The surface that the binder covered on its target, a bacterial GrpB family protein, had two parts. A helical face offered aromatic and aliphatic side chains, including Tyr124, Phe127, Tyr138 and Ile145. Beside it lay a polar region of strands and loops around Lys51, Asp55, Arg92 and His107.

That numbering follows the target sequence: MKILPYEKVVAEFKPWQPVYLAVAQALIDMISCAELDVIHFGSTSAKVGGKGIIDLSVLYPSGKIQLALNRLAEVGFQDQVSTKPFPPQRPRKDGAVLFDGIKYLIHVHVIERASDEHYKQLQYKAFLLQDPQARSSYEQTKQVILATGVTEQEAYAKQKAPFVKSVLSQLAV

The starting design was a helical minibinder of 74 residues: GREELVEILIASARTWAASAPEPVSLSRLYLFVYAILTDVKDDADGSNELEEYIGQLDDEEMDEIASEVARAVQ

The two are predicted to dock like this:
Amino acid sequence: MKILPYEKVVAEFKPWQPVYLAVAQALIDMISCAELDVIHFGSTSAKVGGKGIIDLSVLYPSGKIQLALNRLAEVGFQDQVSTKPFPPQRPRKDGAVLFDGIKYLIHVHVIERASDEHYKQLQYKAFLLQDPQARSSYEQTKQVILATGVTEQEAYAKQKAPFVKSVLSQLAV
Amino acid sequence: GREELVEILIASARTWAASAPEPVSLSRLYLFVYAILTDVKDDADGSNELEEYIGQLDDEEMDEIASEVARAVQ
């Protein structure tokens, strides 16, 4: 399995799929080494639908961020292309993988082990896995956010505008 | 924009809090909102205006929004 170049795609909401766990595990096995832990986080790790992008964290020992950056470059991940990228002390690296004939986009966050950000990620994941009602509301909110910025013409054509209006009217009560 | 996002997040957090078997603490409301913002920001690619706005938020701005929403729902 090789890391492929990252190519942006138009965002569409996809239901959560169990295959995300298998893709993430294969990536964890590929990237992990003696000094670097890799964890799966984000919606694909928490049974929440979304864009289907695999979010990973590479956890580096204090003072050894360059070890993580070198490892990710060796494996084939690239720098984030953004006008406002993640901070240099916790950057995001981007890539893709072909898994069972399907291409998955990957965001790898480089996080200091035992940092506040590391513990926040663990809390977010545990919270969503333990609370099905939170997952349901969370997923609906993501659908609203992803649909709201679509052009008005496209939203009406795909009937996303009625769905968004319905959700907002229910939530406003 | 920010006003639209805050409105969406308040409605969502209230819906979740109303369905919960026990009262939802301020810290759990904050966690819920911050997790949504983080997840959307992590996947932002400029494909729509609201997602792009969230993608441009820094950590302090996300904290301010999540705290504001959590307090409004409490």
């Amino acid at each position: 399995m090789k890391i492929l170049p990252y190519e942006k795609v138009v965002a569409e909401f996809k239901p959560w799929q169990p295959v995300y766990l298998a893709v993430a595990q294969a990536l964890i096995d590929m990237i992990s080494c003696a000094e670097l832990d890799v964890i799966h986080f984000g919606s694909t790790s928490a049974k929440v639908g979304g864009k289907g992008i695999i979010d990973l964290s590479v956890l580096y020992p204090s003072g050894k961020i360059q070890l993580a950056l070198n490892r990710l470059a060796e494996v084939g991940f690239q720098d984030q292309v953004s006008t406002k990228p993640f901070p240099p002390q916790r950057p995001r690296k981007d890539g893709a993988v072909l898994f069972d004939g399907i291409k998955y986009l990957i965001h790898v966050h480089v996080i200091e082990r035992a940092s506040d950000e590391h513990y926040k990620q663990l809390q977010y994941k545990a919270f969503l896995l333990q609370d099905p009602q939170a997952r349901s509301s969370y997923e609906q909110t993501k659908q609203v956010i992803l649909a709201t910025g679509v052009t008005e013409q496209e939203a009406y054509a795909k009937q996303k505008a009625p769905f968004v209006k319905s959700v907002l009217s229910q939530l406003a009560v | 924009g920010r006003e639209e996002l805050v409105e969406i997040l308040i409605a969502s957090a209230r819906t979740w809090a109303a369905s919960a078997p026990e009262p939802v603490s301020l810290s759990r409301l904050y966690l819920f909102v911050y997790a949504i913002l983080t997840d959307v920001k992590d996947d932002a690619d400029g494909s729509n205006e609201l997602e792009e706005y969230i993608g441009q938020l820094d950590d302090e701005e996300m904290d301010e929004i999540a705290s504001e929403v959590a307090r409004a729902v409490q």

Its first two helices lay against the helical face, while the acidic end of helix 2 and the following loop reached into the polar region. All structures and effects on binding described here were computed predictions, and none was measured.

Trial 1 combined Thr15Ser in helix 1, where the threonine had no steady target contact, with Ile54Met in helix 3, where the isoleucine rested on target Ile145. Introduced into the starting design, the pair produced no net change in predicted binding. Ser15 reached target Leu171 and Met54 kept the Ile145 contact, suggesting that methionine could supply similar hydrophobic packing. Neither mutation was kept.

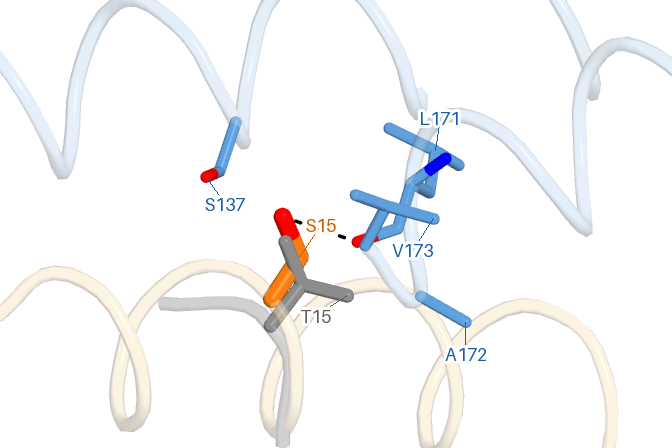
Thr15Ser near target Ser137 and Leu171, with the old side chain gray, the new one orange and target residues blue. Throughout, dashed lines are the polar contacts of just the one model drawn; the text follows the consensus of the predictions, so the two can differ.

Trial 2 made Leu50Gln and Glu51Lys in helix 3. The leucine had lain against target Ile145 and Thr148, and the glutamate had formed a salt bridge with target Lys51. In this variant, the modelled interaction was about as strong as before, and the starting design remained the current lead. Gln50 only grazed the target, and the new lysine found no steady partner. The binder shifted, however, and fresh contacts with target Ile145 and Lys120 may have offset the losses.

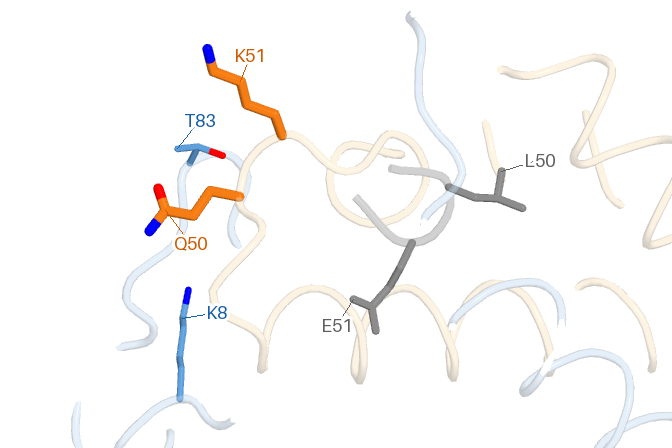
Leu50Gln and Glu51Lys near target Lys8 and Thr83, with the old binder laid onto the new pose.

Trial 3 tested Asp42Asn near the end of helix 2. The aspartate had touched target His109 and made backbone hydrogen bonds to Arg92 and His107, with its charge close to target Asp55. The prediction was that Asp42Asn strengthened binding. Asn42 kept those contacts, and binder Asp43 gained a hydrogen bond to target His107. A neutral amide of similar shape probably relieved repulsion from Asp55. This design became the current lead.

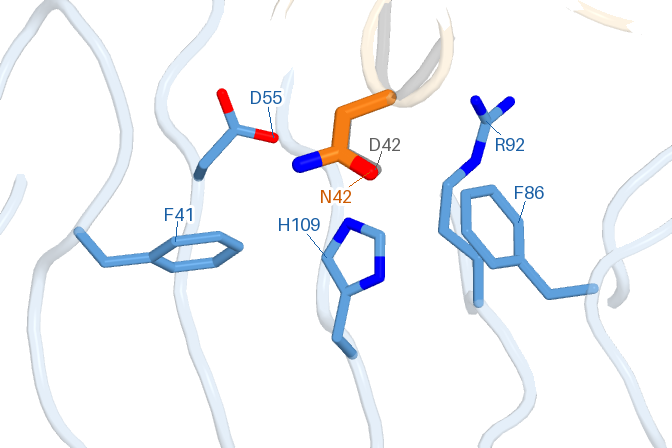
Asp42Asn among target Asp55, Phe86, Arg92 and His109.

Trial 4 paired Leu9Val in helix 1 with Ile54Leu. Leu9 had only brushed target Thr141, while Ile54 sat on target Ile145. Introduced into the current lead, the pair produced a loss in predicted binding and was dropped. Neither new side chain held a steady contact, and binder Ser12 lost its hydrogen bonds to target Ser137. The altered shapes may have changed how the helices settled, though neither mutation was tested alone.

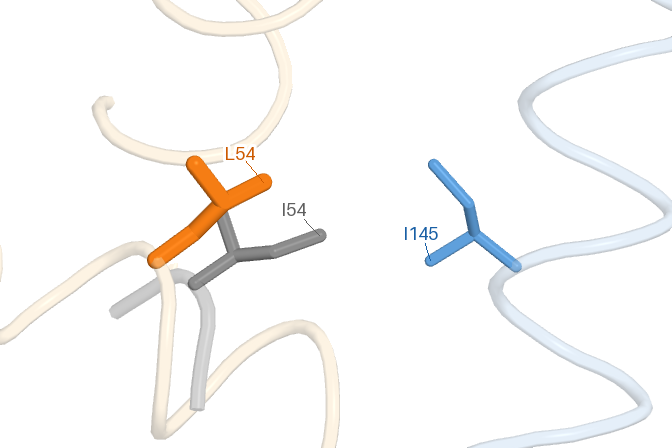
Ile54Leu beside target Ile145.

Trial 5 brought together Trp16Tyr in helix 1 and Arg71Ser in helix 4. The tryptophan had leaned on target Phe127, Gln133 and Ala134, whereas the arginine had no steady contact. In this variant, the computed interaction was strengthened, and both mutations were carried forward. Tyr16 kept those neighbours while packing against target Asp131 and hydrogen-bonding to it, and other helix 1 residues gained contacts with target Leu171 and Gln133. Since Ser71 made no steady contact, a better fit of the smaller ring was the likelier explanation, although it was not isolated.

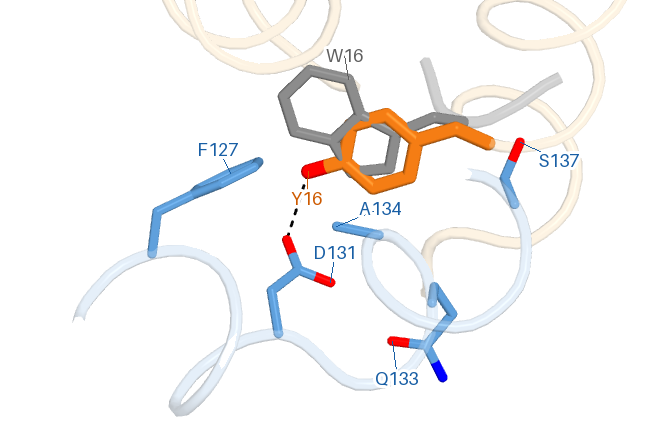
Trp16Tyr beside target Phe127, Asp131, Gln133 and Ala134.

Trial 6 replaced three acids through Asp43Ala, Asp45Ala and Glu52Leu. Asp43, ending helix 2, had hydrogen-bonded to target His107 and, through its backbone, Lys51. Asp45 in the loop had engaged target Lys8 and formed a salt bridge with Lys51, while Glu52 in helix 3 merely skimmed target Thr83. The prediction was that these mutations greatly weakened binding, and they were discarded. The alanines made only faint contacts, Leu52 had no steady partner, and binder Ser12 again let go of target Ser137. Methyl groups cannot replace a carboxylate's polar bonds, so the binder probably lost an anchor.

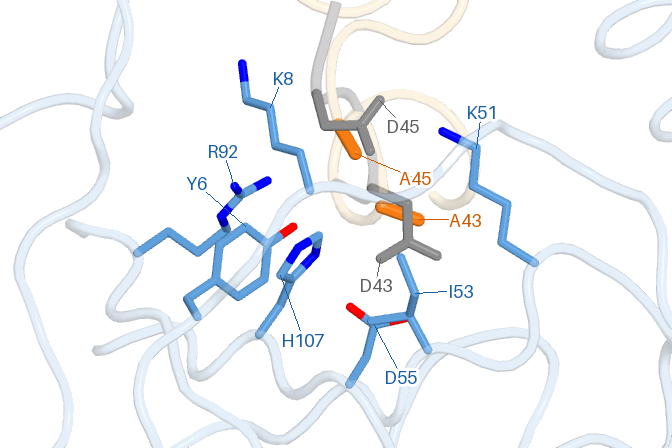
Asp43Ala and Asp45Ala near target Lys8, Lys51, Asp55 and His107.

Trial 7 tested Glu7Asp in helix 1, where the glutamate just reached target Leu171. Introduced into the current lead, it produced no net change in expected binding and was not kept. The shorter Asp7 had no steady contact, as might be tolerated at the fringe of an interface.

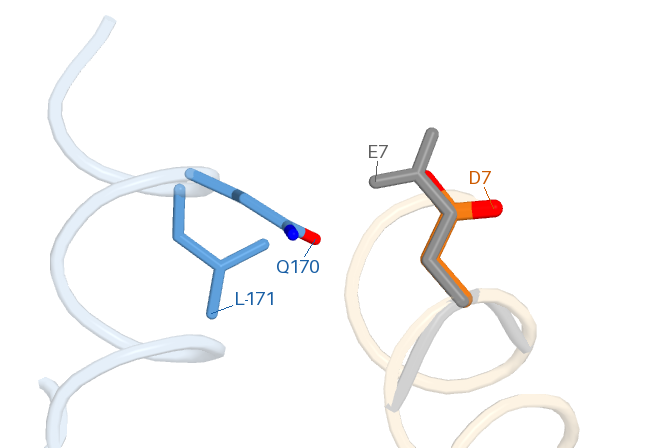
Glu7Asp near target Gln170 and Leu171.

Trial 8 combined Ala35Ile and Thr38Ser in helix 2 with Ser47Asp in the loop. Both helix residues had touched target Tyr124, and Ala35 also made a backbone hydrogen bond to target Tyr138. Ser47 had grazed target Ala11 and Lys51. In this variant, the modelled interaction was strengthened, and all three mutations entered the current lead. Ile35 spread across target Tyr124, Phe127 and Leu128, while Ser38 stayed on Tyr124. Asp47 formed salt bridges with target Lys8 and Lys51, and binder Asp45 traded Lys51 for target Arg92 and Tyr6. Fuller hydrophobic packing, better charge pairing or both could have been responsible.

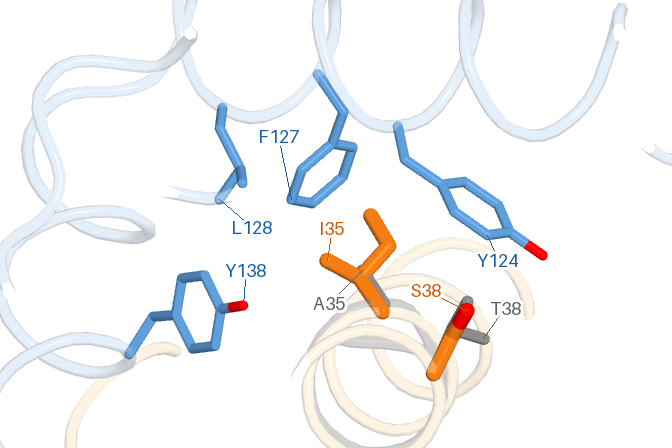
Ala35Ile and Thr38Ser with target Tyr124, Phe127, Leu128 and Tyr138.

Trial 9 made Arg28Lys in helix 2. The arginine had lain on target Phe127 and formed a salt bridge with Asp131. The prediction was that the mutation left binding unchanged, so arginine stayed. Lys28 lacked the salt bridge and scarcely met Phe127, suggesting that these contacts contributed little.

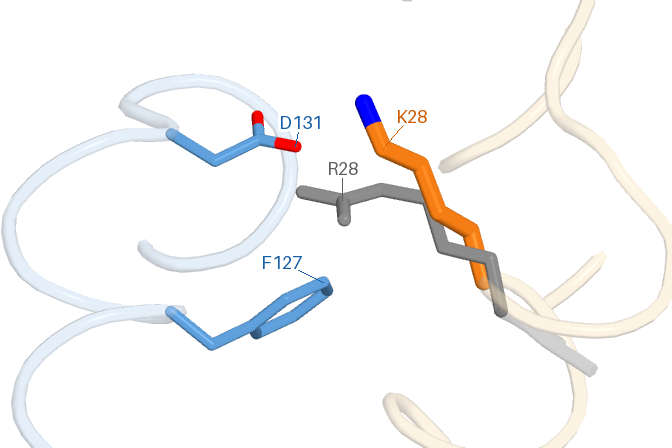
Arg28Lys near target Phe127 and Asp131.

Trial 10 joined Tyr16Phe, Leu31Ile and Glu51Asp. Tyr16 had hydrogen-bonded to target Asp131, Leu31 in helix 2 had covered target Gln123, Tyr124 and Phe127, and Glu51 had paired with target Lys51. Introduced into the current lead, the set produced a loss in predicted binding and was dropped. Phe16 still touched target Gln133 and Ala134 but no longer Asp131, Ile31 retained only Phe127, and Asp51 kept its salt bridge. The bonds from binder Ser12 to target Ser137 also disappeared. The missing hydroxyl and the reduced packing were both plausible causes.

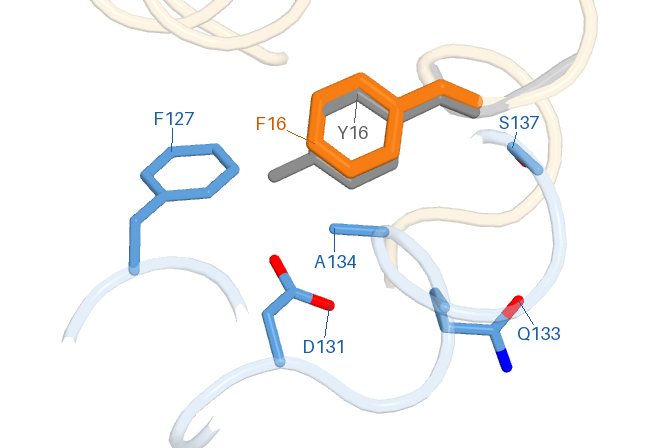
Tyr16Phe beside target Asp131, Gln133 and Ala134.

Trial 11 comprised Tyr16Glu, Glu52Gln and Gln56Arg. Tyr16 had sat against target Asp131, Gln133 and Ala134. In helix 3, Glu52 had skimmed target Thr83 and Gln56 had rested on target Lys84. In this variant, the computed interaction was greatly weakened, and the current lead stood. Glu16 hydrogen-bonded to target Ser137, which binder Ser12 released, and placed a negative charge near Asp131. Gln52 had no steady contact, and Arg56 stayed on Lys84. Repulsion and the loss of the ring at position 16 offered the likeliest explanation.

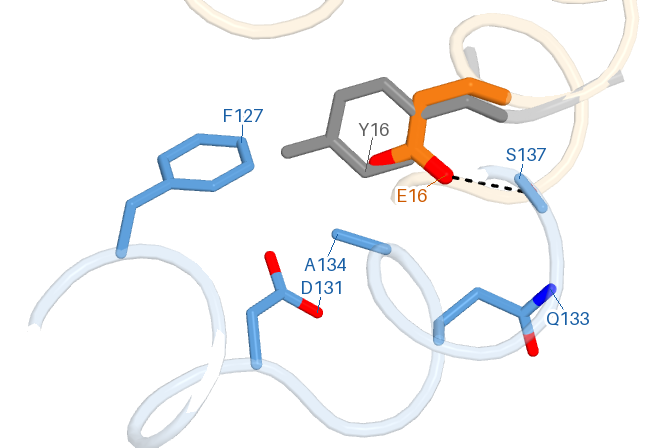
Tyr16Glu beside target Asp131, Ala134 and Ser137.

Trial 12 made Tyr34Phe, Asp47Thr and Leu50Phe. Tyr34 in helix 2 had touched target Tyr124, Asp47 had bridged target Lys8 and Lys51, and Leu50 had contacted target Ile145 and Thr148. The prediction was that the set left binding unchanged, and it was not adopted. Both phenylalanines preserved the earlier packing. Thr47 lay against target Lys8 and Val9 and hydrogen-bonded to the Val9 backbone, while binder Asp45 regained its salt bridge to Lys51. This rearrangement may have compensated for the missing charge.

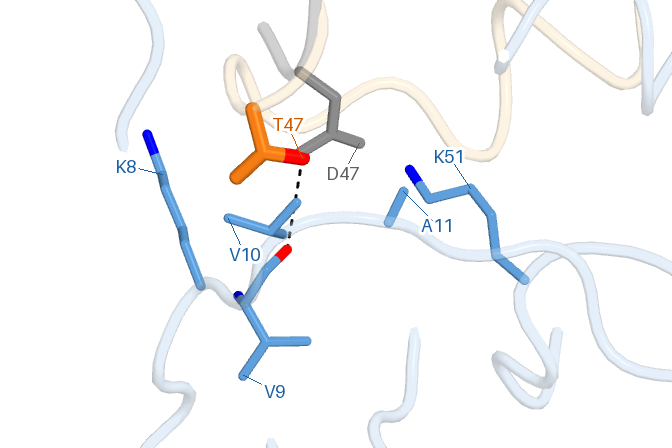
Asp47Thr near target Lys8, Val9, Ala11 and Lys51.

Trial 13 tested Ile36Met in helix 2, where the isoleucine nestled against target Tyr138 and Thr141. Introduced into the current lead, it produced no net change in modelled binding and was set aside. Met36 kept both partners and added a backbone hydrogen bond to Tyr138, so the site appeared to accept either hydrophobic shape.

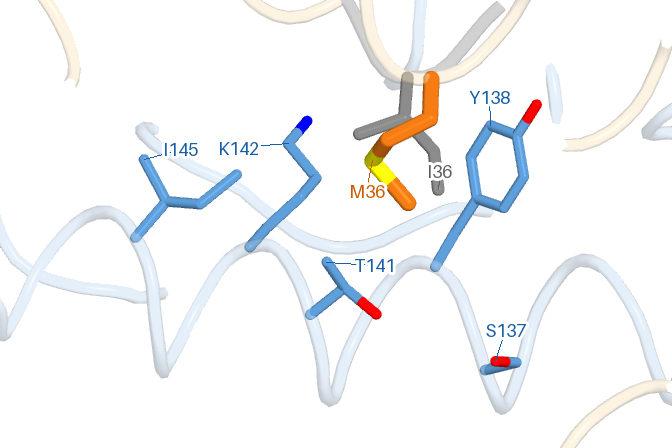
Ile36Met near target Tyr138, Thr141 and Ile145.

Trial 14 paired Asp43Asn with Gln56Arg. Asp43 had bonded to target Lys51 and His107 while lying near the like charge of Asp55, and Gln56 had touched target Lys84. In this variant, the predicted interaction was preserved, and the current lead was retained. Asn43 kept those bonds and added one to Asp55, while Arg56 remained on Lys84. The contacts did not explain why removing this charge brought no gain, unlike at position 42.

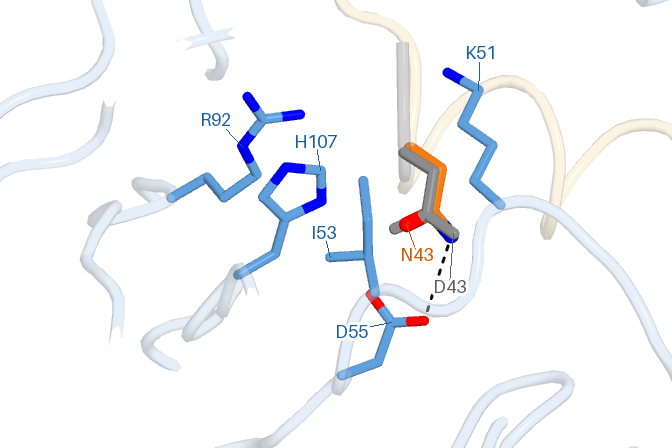
Asp43Asn among target Lys51, Asp55 and His107.

Trial 15 combined Ala11Ser in helix 1, Val40Ala in helix 2 and Gly46Asp in the loop. The alanine had touched target Phe163, the valine had touched target Ile145, and the glycine backbone had hydrogen-bonded to target Lys8. The prediction was that the set left binding unchanged, and it was not kept. Ser11 had no steady contact, Ala40 brushed target Tyr138, and Asp46 grazed target Lys8, Ser82 and Thr83. The lost contacts were probably minor ones.

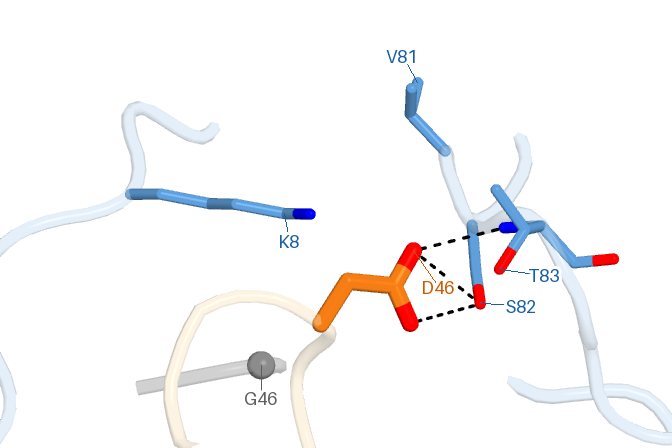
Gly46Asp near target Lys8, Ser82 and Thr83.

The best design overall came from trial 8 and carried Trp16Tyr, Ala35Ile, Thr38Ser, Asp42Asn, Ser47Asp and Arg71Ser. It was predicted to bind far better than the starting design, with a confidently modelled interface.

Its sequence was: GREELVEILIASARTYAASAPEPVSLSRLYLFVYIILSDVKNDADGDNELEEYIGQLDDEEMDEIASEVASAVQ

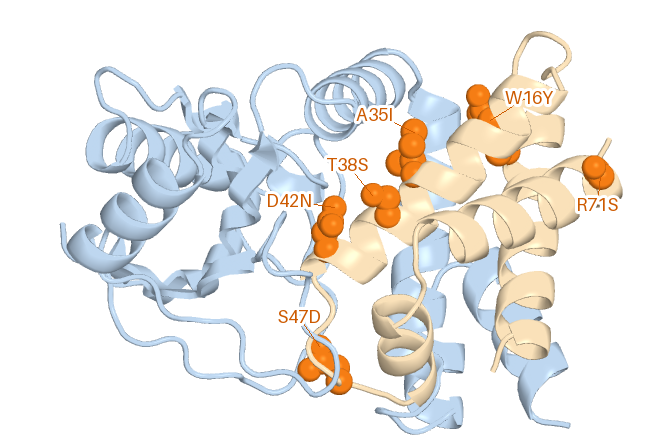
The final complex, with the target pale blue, the binder pale orange and side chains that differ from the start as orange spheres.

On the target's helical face, the predictions favored broad hydrophobic cover from binder Leu31, Phe32, Ile35 and Ile36 over target Tyr124, Phe127, Leu128 and Tyr138, with methionine tolerated at 36. At binder position 16 they favored tyrosine, whose ring and hydroxyl suited target Asp131. Variants carrying phenylalanine or glutamate there fared worse, although each included other mutations. The hydrogen bonds from binder Ser12 to target Ser137 seemed worth protecting, since they vanished in every variant predicted to bind more weakly, but Ser12 itself was never mutated.

In the polar region, the predictions favored neutral asparagine at binder position 42 near target Asp55, the only gain traced to a single mutation. They also favored hydrogen-bonding side chains along the adjoining stretch: aspartate or asparagine at 43, aspartate at 45, and aspartate or threonine at 47. The changes to avoid, on this evidence, were an acid at 16 or 42, alanines at both 43 and 45, and the pairing of Leu9Val with Ile54Leu.